The target is a GTA-gp10 family protein from Rhodobacterales; the sequence may be one domain of it.

Target: MANKVRGEISAKFDGKEMKLVLSTNSICDLEEKTGLGIQDFLDRFRDTSKLNMSDTRLMFWALMLEDCEDATIKDAGRLIDQLKGREHSIMTEAVLAAFPDAEGEPGK

Starting antibody Fv, heavy chain (H:) and light chain (L:), each numbered sequentially: VH: QVQLVESGGGLVQPGGSLRLSCAASGLTLRKGYMNWVRQAPGKGLEWVSVISPLGWTSYADSVKGRFTISRHNSKNTLYLEMNSLRPEDTAVYYCARDEAGSPDYMDVWGQGTTVTVSS VL: DIQLTQSPSSLSASVGDRVTITCQASQDISDYLNWYQQKPGKAPKLLIYDASNLHTGVPSRFSASGSGTDFTFTISSLQPEDIATYYCQHVSSHGRPYYTFGGGTKVEIK

The two are predicted to dock like this:
């Protein structure tokens, strides 16, 4: 039951298990891709009524990199399609695994 | 031992405000998708709002802009701040947990608190 | 947004009868559908998750099946304690987190 171990979230992609993790390297790759610090990027998710699929796809791209170094933005889009509406819950758990002390609430 | 207890319901006039609380014992609210679900007299269940373990929030269209969900982690308490109340907001309000790291369902429910919006 | 339509809205049956309730989703939701029981004056209780899985402690007379848009909930032999309203429920995160309930099916004895 790999999904019960903190820091290890997985999902099926093209019939095979794919590990989804935010590591130091994938966070750096995400920061380089977006031009934003990780906290500024995550803050874009606070009000989900303004959430766009491009940001969600970038998050999933970063999550795939540890298991697939050559994963593309389009690969991330295909993964999201295969999750059939579970992408936000999976994304939330992966971020929580990487930042277990994050509160995520405004007005600190 | 696991319990959610709502409070703060009451009678309020249209246009008024009310703040509901949901106190948790035997579980940690930070580790769940915490929801408010309401039920008008004689009607079905209606989802109102959720706050994720990361504090990311979502609202039903019927309450968006009027209701605010929040969580106080050290008090282990969930809140629903309701403003600009309307007669159609009259309902029993439940808090419910969808535990993170499991299939998405609401496994723990409170007993509800009643809100009546009437002149 | 996804709409869930339950049928029938109410029914009466005798003890021992087989009871069938349907839930239809407005679009493909895979097997991401749950079933809840709400007894009069009580909070809802989870019975079945992800279309067909019995939650811990739920009697085996309860079952469900389906995927995509068409889902069925069955009580194989209705018991007096099964008087309740039954709800289907879906959780979607396409775009943003969203929970939706069907309209409910009230089940009565006789």
């Amino acid at each position: 039951m790999a999904n019960k171990v903190r820091g290890e979230i997985s999902a099926k992609f093209d019939g095979k298990e794919m590990k989804l993790v935010l590591s130091t390297n994938s966070i750096c790759d995400l920061e380089e891709k977006t031009g934003l610090g990780i906290q500024d990027f995550l803050d874009r998710f606070r009000d989900t009524s303004k959430l766009n699929m491009s940001d969600t796809r970038l998050m999933f791209w970063a999550l795939m990199l540890e298991d697939c170094e050559d994963a593309t933005i389009k690969d991330a889009g295909r993964l999201i399609d295969q999750l059939k509406g579970r992408e936000h819950s999976i994304m939330t758990e992966a971020v929580l695994a990487a930042f277990p002390d994050a509160e995520g609430e405004p007005g600190k | 031992q696991v319990q959610l207890v709502e409070s703060g319901g009451g009678l309020v006039q249209p246009g008024g405000s009310l703040r509901l609380s949901c106190a948790a014992s035997g579980l940690t609210l930070r580790k769940g998708y915490m929801n408010w679900v309401r039920q008008a007299p004689g009607k079905g269940l209606e989802w109102v709002s959720v706050i994720s373990p990361l504090g990311w929030t979502s609202y039903a269209d019927s309450v968006k802009g009027r209701f605010t969900i929040s969580r106080h982690n050290s008090k282990n308490t969930l809140y629903l701040e309701m403003n600009s109340l309307r007669p159609e907001d009259t309902a029993v309000y439940y808090c419910a947990r969808d535990e993170a790291g499991s299939p998405d369902y609401m496994d723990v429910w409170g007993q509800g608190t009643t809100v009546t919006v009437s002149s | 947004d996804i709409q869930l339509t339950q049928s029938p809205s109410s029914l009466s049956a005798s003890v021992g009868d087989r009871v069938t309730i349907t839930c239809q989703a407005s679009q493909d939701i895979s097997d991401y559908l749950n079933w809840y029981q709400q007894k009069p004056g009580k909070a809802p209780k989870l019975l079945i998750y992800d279309a067909s899985n019995l939650h811990t402690g739920v009697p085996s007379r309860f079952s469900a099946s389906g995927s995509g848009t068409d889902f069925t909930f069955t009580i194989s032999s209705l018991q007096p304690e099964d008087i309740a309203t039954y709800y289907c429920q879906h959780v979607s995160s396409h775009g943003r987190p969203y929970y939706t309930f069907g309209g409910g099916t009230k089940v009565e004895i006789k």

Every structure and every effect on binding described here is computed, and none has been measured.

### H:S58R + L:S93P

This candidate is expected to hurt binding badly, so the working design remains the starting one. H:Ser58, in CDR-H2, only grazes the target's Thr48. L:Ser93, in CDR-L3, does far more: it pairs backbone to backbone with the target's Gly85, its side chain hydrogen-bonds to the backbones of Gly85, Glu87 and His88, and it packs against His88. With Arg58 and Pro93 the model finds no reliable placement. Proline has no hydroxyl to replace serine's hydrogen bonds, which may contribute, but the two substitutions are not separated.

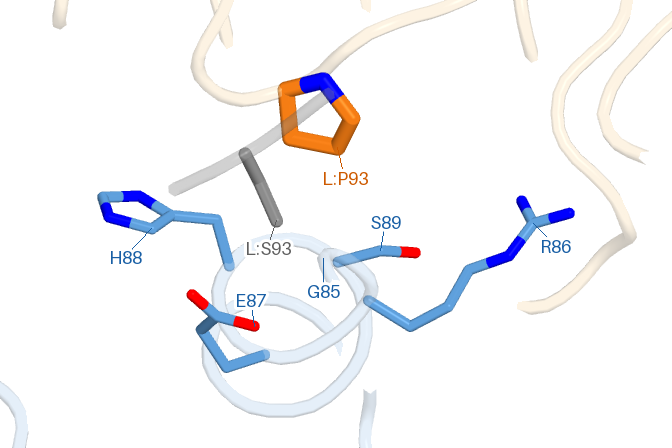
L:S93P beside target residues Gly85, Arg86, Glu87, His88 and Ser89, with the old side chain in gray, the new one in orange and the target in blue. Only one of the repeated predictions is pictured each time, with dashes for its possible hydrogen bonds; some don't hold up in repeat predictions, and the text doesn't count them.

### H:L54N + L:S93A

Again a large loss is expected, and neither substitution is kept. H:Leu54, in CDR-H2, rests on the target's Thr92, Val95 and Leu96, while L:Ser93 holds the hydrogen bonds just described. The modelled complex loses its definition once Asn54 and Ala93 are in place. Polar asparagine probably suits the greasy Val95 and Leu96 less well than leucine, though the alanine could be just as responsible.

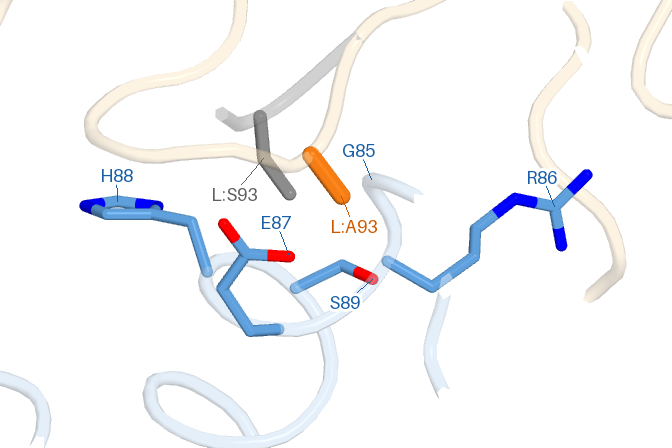
L:S93A laid onto the earlier design's pose, near target residues Gly85, Arg86, Glu87, His88 and Ser89.

### H:G101E + L:H94Q

The pair is expected to hurt severely, leaving the working design unchanged. H:Gly101, in CDR-H3, uses its backbone to hydrogen-bond to the target's Glu93; L:His94, in CDR-L3, hydrogen-bonds to Glu87. No dependable pose survives with Glu101 and Gln94. One plausible reason is size, since glycine has no side chain and glutamate must find room for one.

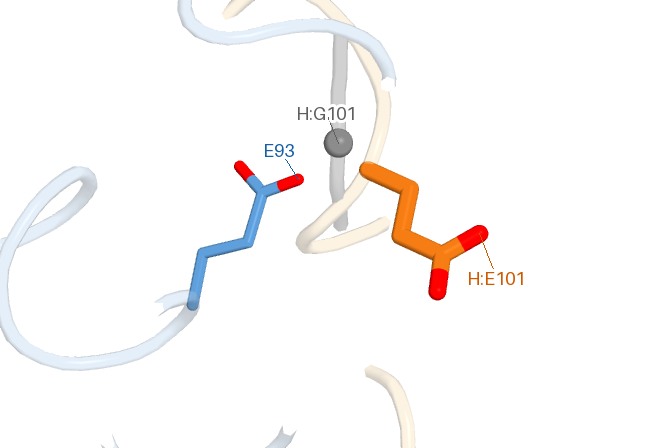
H:G101E beside the target's Glu93.

### H:P53A + L:S93A

Here too the expected harm is large, and the working design stands. H:Pro53, in CDR-H2, lies against the target's Thr92 and Leu96. Alanine offers less nonpolar surface there, and at L:93 it lacks the hydroxyl of serine. The model cannot settle on a binding mode. Ala93 has now appeared in two poor candidates, but each time with a partner, so its own share is unknown.

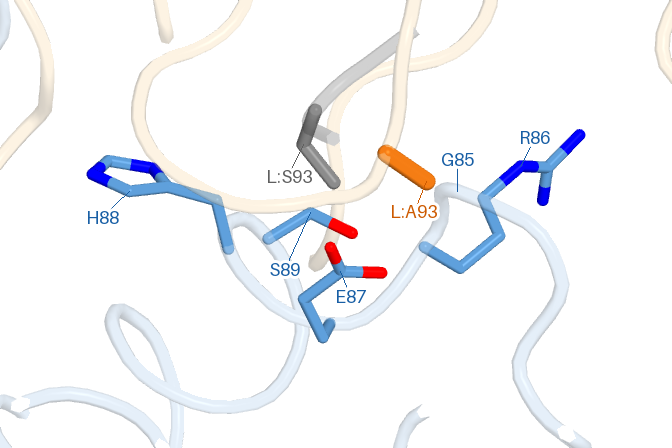
L:S93A laid onto the earlier design's pose, with target residues Gly85, Arg86, Glu87, His88 and Ser89.

### H:S52V + H:S58D

This CDR-H2 pair is expected to hurt binding greatly and is not adopted. The contacts do not explain why: H:Ser52 has no lasting contact with the target, and H:Ser58 merely brushes Thr48. Even so, the placement becomes unreliable with Val52 and Asp58, a reminder that residues at the rim of an interface are not automatically free to change.

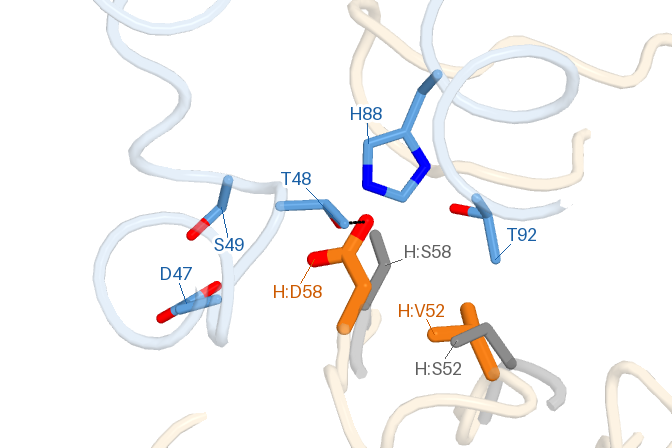
H:S58D and H:S52V near target residues Asp47, Thr48, Ser49, His88 and Thr92.

### H:G101P + L:G95L

A plain loss is expected, and the working design does not move. This time the pose holds. Pro101 packs against the target's Lys4, and the backbone hydrogen bond to Glu93 passes to H:Ser102. In CDR-L3, L:Gly95 has only light contacts, whereas Leu95 packs on Met53. Elsewhere, H:Asp104 and L:Asp50 both lose their salt bridges with the target's Arg86. Losing those charge pairings probably outweighs the new nonpolar contacts.

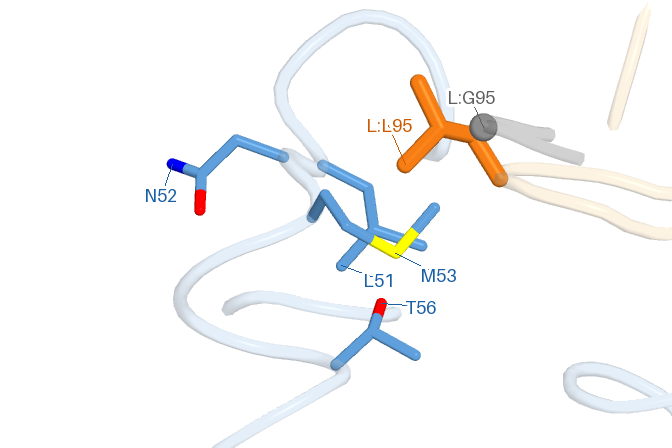
L:G95L beside target residues Leu51, Asn52, Met53 and Thr56.

### H:W56Y + H:S102P

This candidate is expected to help greatly, and both substitutions enter the working design. In CDR-H2, H:Trp56 covers the target's Phe45, Arg46, His88 and Met91; Tyr56 touches only Thr48 and His88. In CDR-H3, H:Ser102 has no steady contact, but Pro102 packs on Arg86, Ser89 and Ile90. The pose shifts: the side chain of H:Tyr33 now hydrogen-bonds to the backbone of His88, and H:Asp98 forms a salt bridge with Lys4. In exchange, H:Thr57 loses its backbone pairing with Arg46. The nonpolar contact added by proline may matter, but the pair is untested apart.

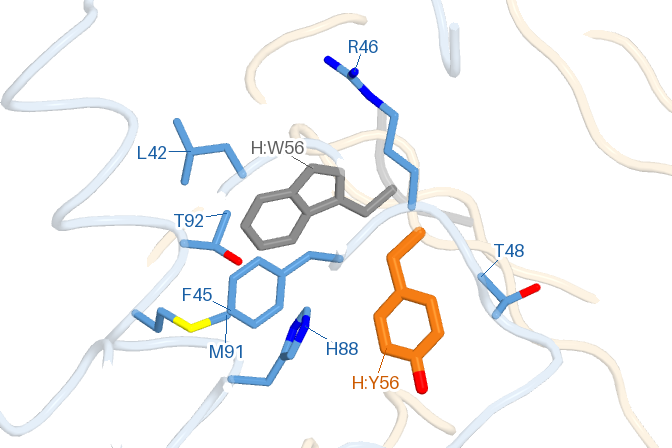
H:W56Y near target residues Leu42, Phe45, Arg46, Thr48, His88, Met91 and Thr92.

### L:H55V + L:G95I

Essentially no change is expected, and the working design is kept. L:His55, in CDR-L2, barely reaches the target's Ala2, and Val55 does not reach it steadily. L:Gly95 makes a backbone hydrogen bond to Glu87; Ile95 packs on Met53 instead. L:His94 gains a backbone hydrogen bond to His88 but no longer packs on Gly85, and H:Tyr56 leaves Thr48. Gains and losses seem roughly to cancel.

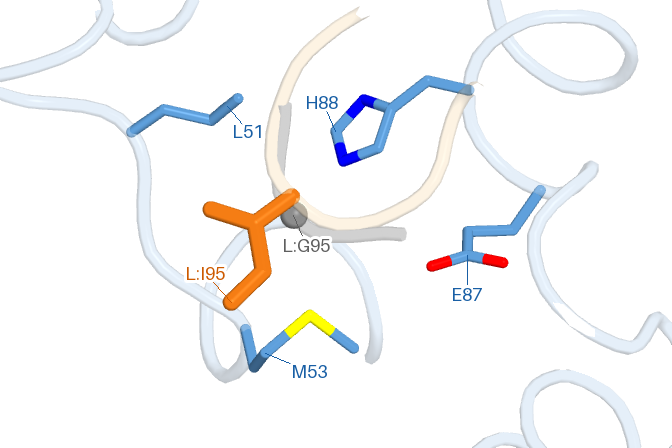
L:G95I beside target residues Leu51, Met53, Glu87 and His88.

### H:G101Y + L:R96M

The expected effect is strongly harmful, so neither substitution is carried forward. In the working design, the backbone of H:Gly101 hydrogen-bonds to the target's Lys4, and L:Arg96, in CDR-L3, scarcely touches Leu51. Neither Tyr101 nor Met96 can be placed with confidence. Tyrosine's bulk at a glycine position is a reasonable suspect, given how slight the contact at L:96 is.

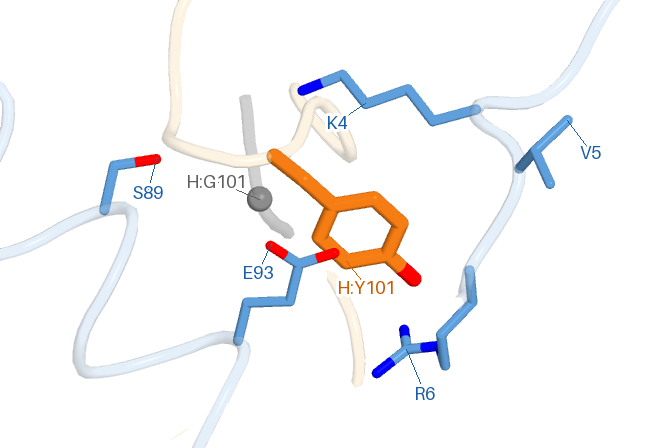
H:G101Y laid onto the earlier design's pose, near target residues Lys4, Val5, Arg6, Ser89 and Glu93.

### H:Y56Q + H:T57I

These neighbours in CDR-H2 are expected to help, and the working design takes up both. Tyr56 packs on the target's Thr48 and His88; Gln56 packs on Phe45. H:Thr57 hydrogen-bonds to Thr48 through both backbone and side chain, while Ile57 gives up those bonds and packs on Thr48. On the light chain, L:Ser93 now hydrogen-bonds to the side chain of His88, and L:Pro97 packs on that histidine. Isoleucine's nonpolar contact may compensate for the lost hydrogen bonds, but glutamine's share is unresolved.

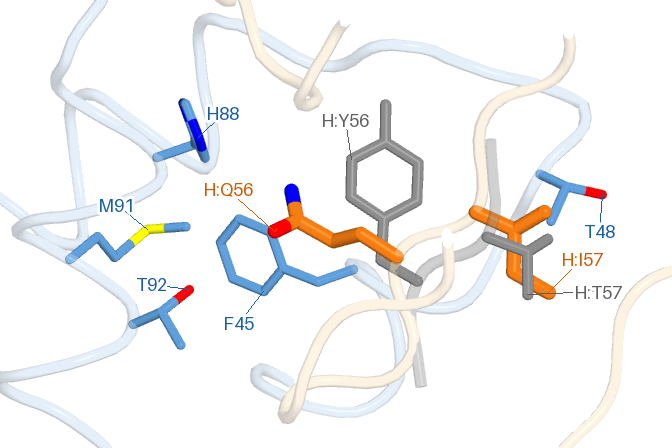
H:Y56Q and H:T57I beside target residues Phe45, Thr48, His88, Met91 and Thr92.

### H:P53W + L:Y32S

A severe loss is expected, and the working design stays put. H:Pro53 still sits on the target's Thr92 and Leu96. L:Tyr32, in CDR-L1, hydrogen-bonds through its side chain to the backbone of Leu83 and packs on Lys84 and Arg86. With Trp53 and Ser32, the modelled pose is no longer trustworthy. Serine is probably too small to replace tyrosine's contacts, though the tryptophan may be equally at fault.

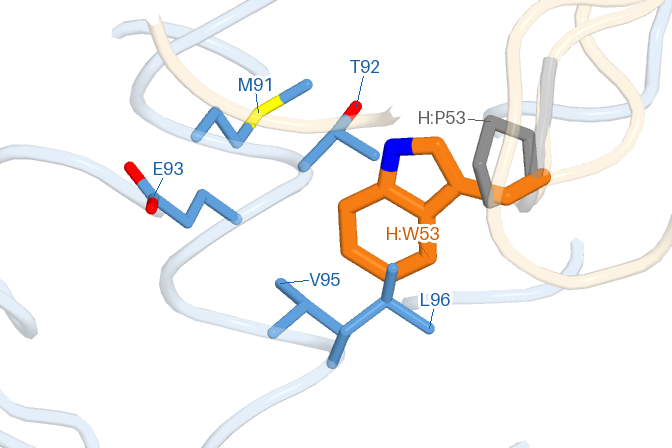
H:P53W laid onto the earlier design's pose, near target residues Met91, Thr92, Glu93, Val95 and Leu96.

### H:P102I + H:D104W

This CDR-H3 pair is expected to do great harm and is left out. Pro102 packs on the target's Arg86, Ser89 and Ile90; Ile102 turns up against Lys4. H:Asp104 has a salt bridge with Arg86 and a hydrogen bond to Ser89. Trp104 keeps the hydrogen bond and packs on Ala2, Arg86 and Ile90, but, being uncharged, it cannot restore the salt bridge, a likely part of the cost. The pose also shifts, and H:Tyr33 loses its contacts with His88.

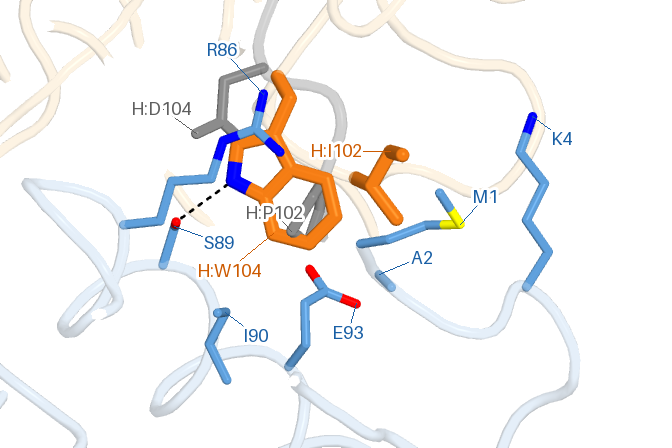
H:D104W and H:P102I near target residues Met1, Ala2, Lys4, Arg86, Ser89, Ile90 and Glu93.

### H:A100V + H:G101R

The candidate is expected to hurt badly, and the working design is retained. Both positions, in CDR-H3, begin with only faint contacts. Val100 packs on the target's Thr92, Glu93 and Leu96, and Arg101 forms a salt bridge with Glu93 while sitting close to the like-charged Lys4. Yet the pose shifts: H:Tyr33 leaves His88, H:Ile57 leaves Thr48 and Pro102 leaves Ile90. The added bulk may be what displaces these contacts.

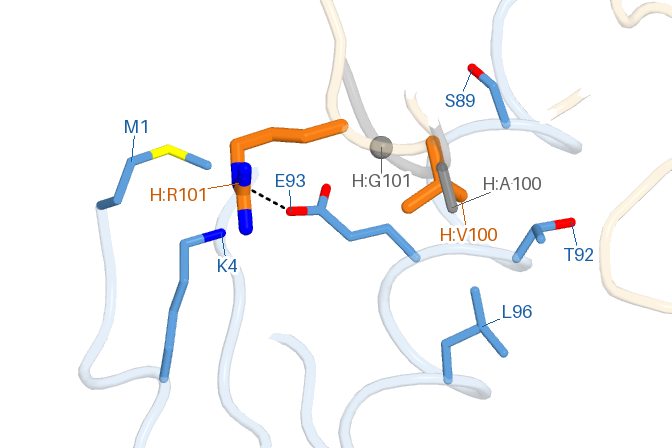
H:A100V and H:G101R beside target residues Met1, Lys4, Ser89, Thr92, Glu93 and Leu96.

### H:D104T + L:S93G

Binding is expected to suffer clearly, so nothing changes in the working design. Thr104 keeps a hydrogen bond to the target's Arg86 but loses the salt bridge and the bond to Ser89. Gly93 only skims Gly85, Glu87 and His88, where serine is well bonded. The simplest inference is that both substitutions remove polar side-chain contacts; how the loss divides between them is unknown.

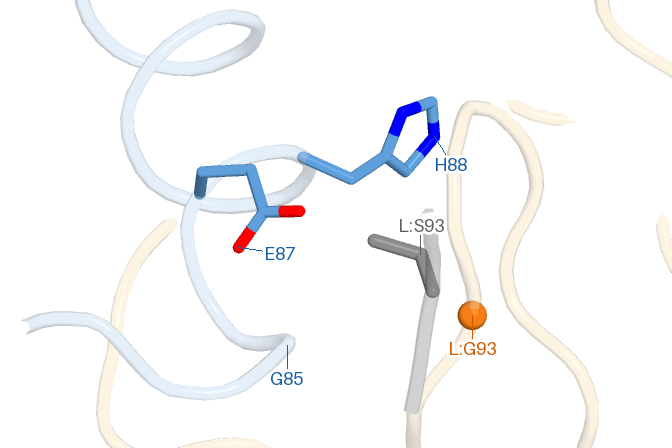
L:S93G beside target residues Gly85, Glu87 and His88.

### H:I57R + L:D50E

Large harm is expected, and the working design persists. Ile57 packs on the target's Thr48; Arg57 hardly touches Thr48 or Arg46. In CDR-L2, Glu50 preserves the salt bridge that L:Asp50 makes with Arg86. However, H:Asp104 loses its own salt bridge with Arg86, and L:Ser93 its hydrogen bond to His88. Placing arginine's positive charge near Arg46 is probably unfavorable.

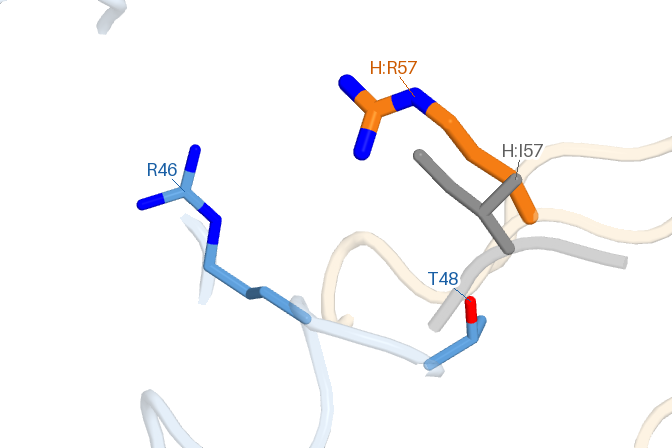
H:I57R near target residues Arg46 and Thr48.

### L:S93Y + L:R96L

These CDR-L3 substitutions are expected to hurt greatly and are not taken up. Tyr93 packs on the target's Gly85 and Ser89 but has none of serine's hydrogen bonds. Leu96 packs on Thr48, where L:Arg96 had little contact with anything. The pose shifts, H:Tyr33 loses His88 and H:Ile57 loses Thr48. Tyrosine is much larger than serine, which may force the movement.

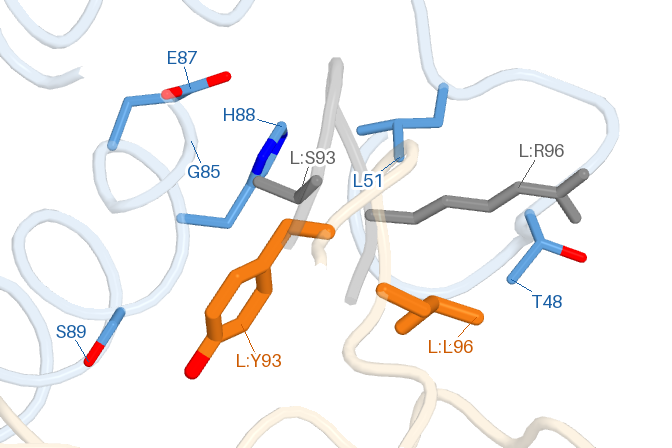
L:S93Y and L:R96L beside target residues Thr48, Leu51, Gly85, Glu87, His88 and Ser89.

### H:Y33W + H:P53Y

A large loss is expected, and the working design is unaltered. H:Tyr33, in CDR-H1, packs on the target's His88 and Thr92 and hydrogen-bonds to Thr92 and to the backbone of His88. Trp33 keeps the packing but not the hydrogen bonds, perhaps because it lacks tyrosine's hydroxyl. Tyr53 actually reaches further than proline, packing on Thr92, Val95 and Leu96 and hydrogen-bonding to the backbone of Phe99. Meanwhile, H:Leu54 leaves Thr92 and H:Ile57 leaves Thr48, so the added contacts do not predict the result.

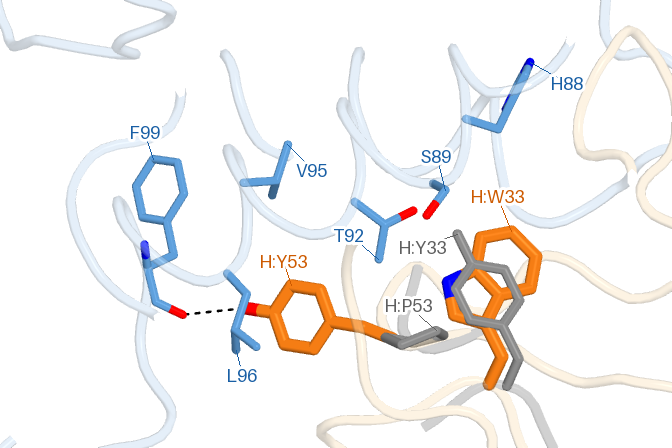
H:P53Y and H:Y33W near target residues His88, Ser89, Thr92, Val95, Leu96 and Phe99.

### The resulting design

The best design overall is the working design after H:Y56Q + H:T57I. Relative to the start it carries H:W56Q + H:T57I + H:S102P, and it is expected to bind far better.

Final design: VH: QVQLVESGGGLVQPGGSLRLSCAASGLTLRKGYMNWVRQAPGKGLEWVSVISPLGQISYADSVKGRFTISRHNSKNTLYLEMNSLRPEDTAVYYCARDEAGPPDYMDVWGQGTTVTVSS VL: DIQLTQSPSSLSASVGDRVTITCQASQDISDYLNWYQQKPGKAPKLLIYDASNLHTGVPSRFSASGSGTDFTFTISSLQPEDIATYYCQHVSSHGRPYYTFGGGTKVEIK

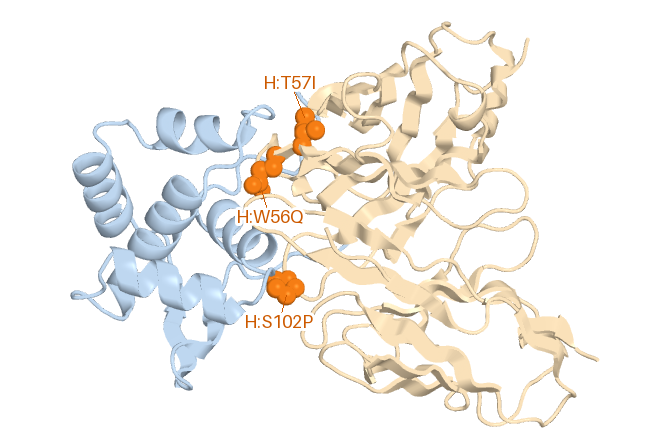
The whole final complex, with the target in pale blue, the binder in pale orange and the side chains that differ from the start as orange spheres.

### What this target wants from a binder

The predictions favor small, polar serine at L:93, beside the target's Gly85 and His88. Proline, alanine, glycine and tyrosine all accompany losses there, though always with a second substitution. The target's Arg86 calls for acidic partners: aspartate at H:104 and L:50, with L:Tyr32 packing alongside. Tryptophan and threonine at H:104 both forfeit the salt bridge.

Around Thr92, Val95 and Leu96, the predictions favor H:Pro53 and H:Leu54, with H:Tyr33 bridging Thr92 and His88. Alanine, tryptophan and tyrosine at H:53 all appear in poor candidates. At H:57, facing Thr48, nonpolar isoleucine looks better than arginine, and glutamine is acceptable at H:56. Proline at H:102 suits the surface formed by Arg86, Ser89 and Ile90.

H:101 is best left as glycine: glutamate, proline, tyrosine and arginine all coincide with losses. L:95 seems more tolerant, at least of isoleucine. Since every candidate joins two substitutions, these remain leanings about single positions. The broader lesson is that a new contact is worth little if it costs the hydrogen bonds and salt bridges already in place.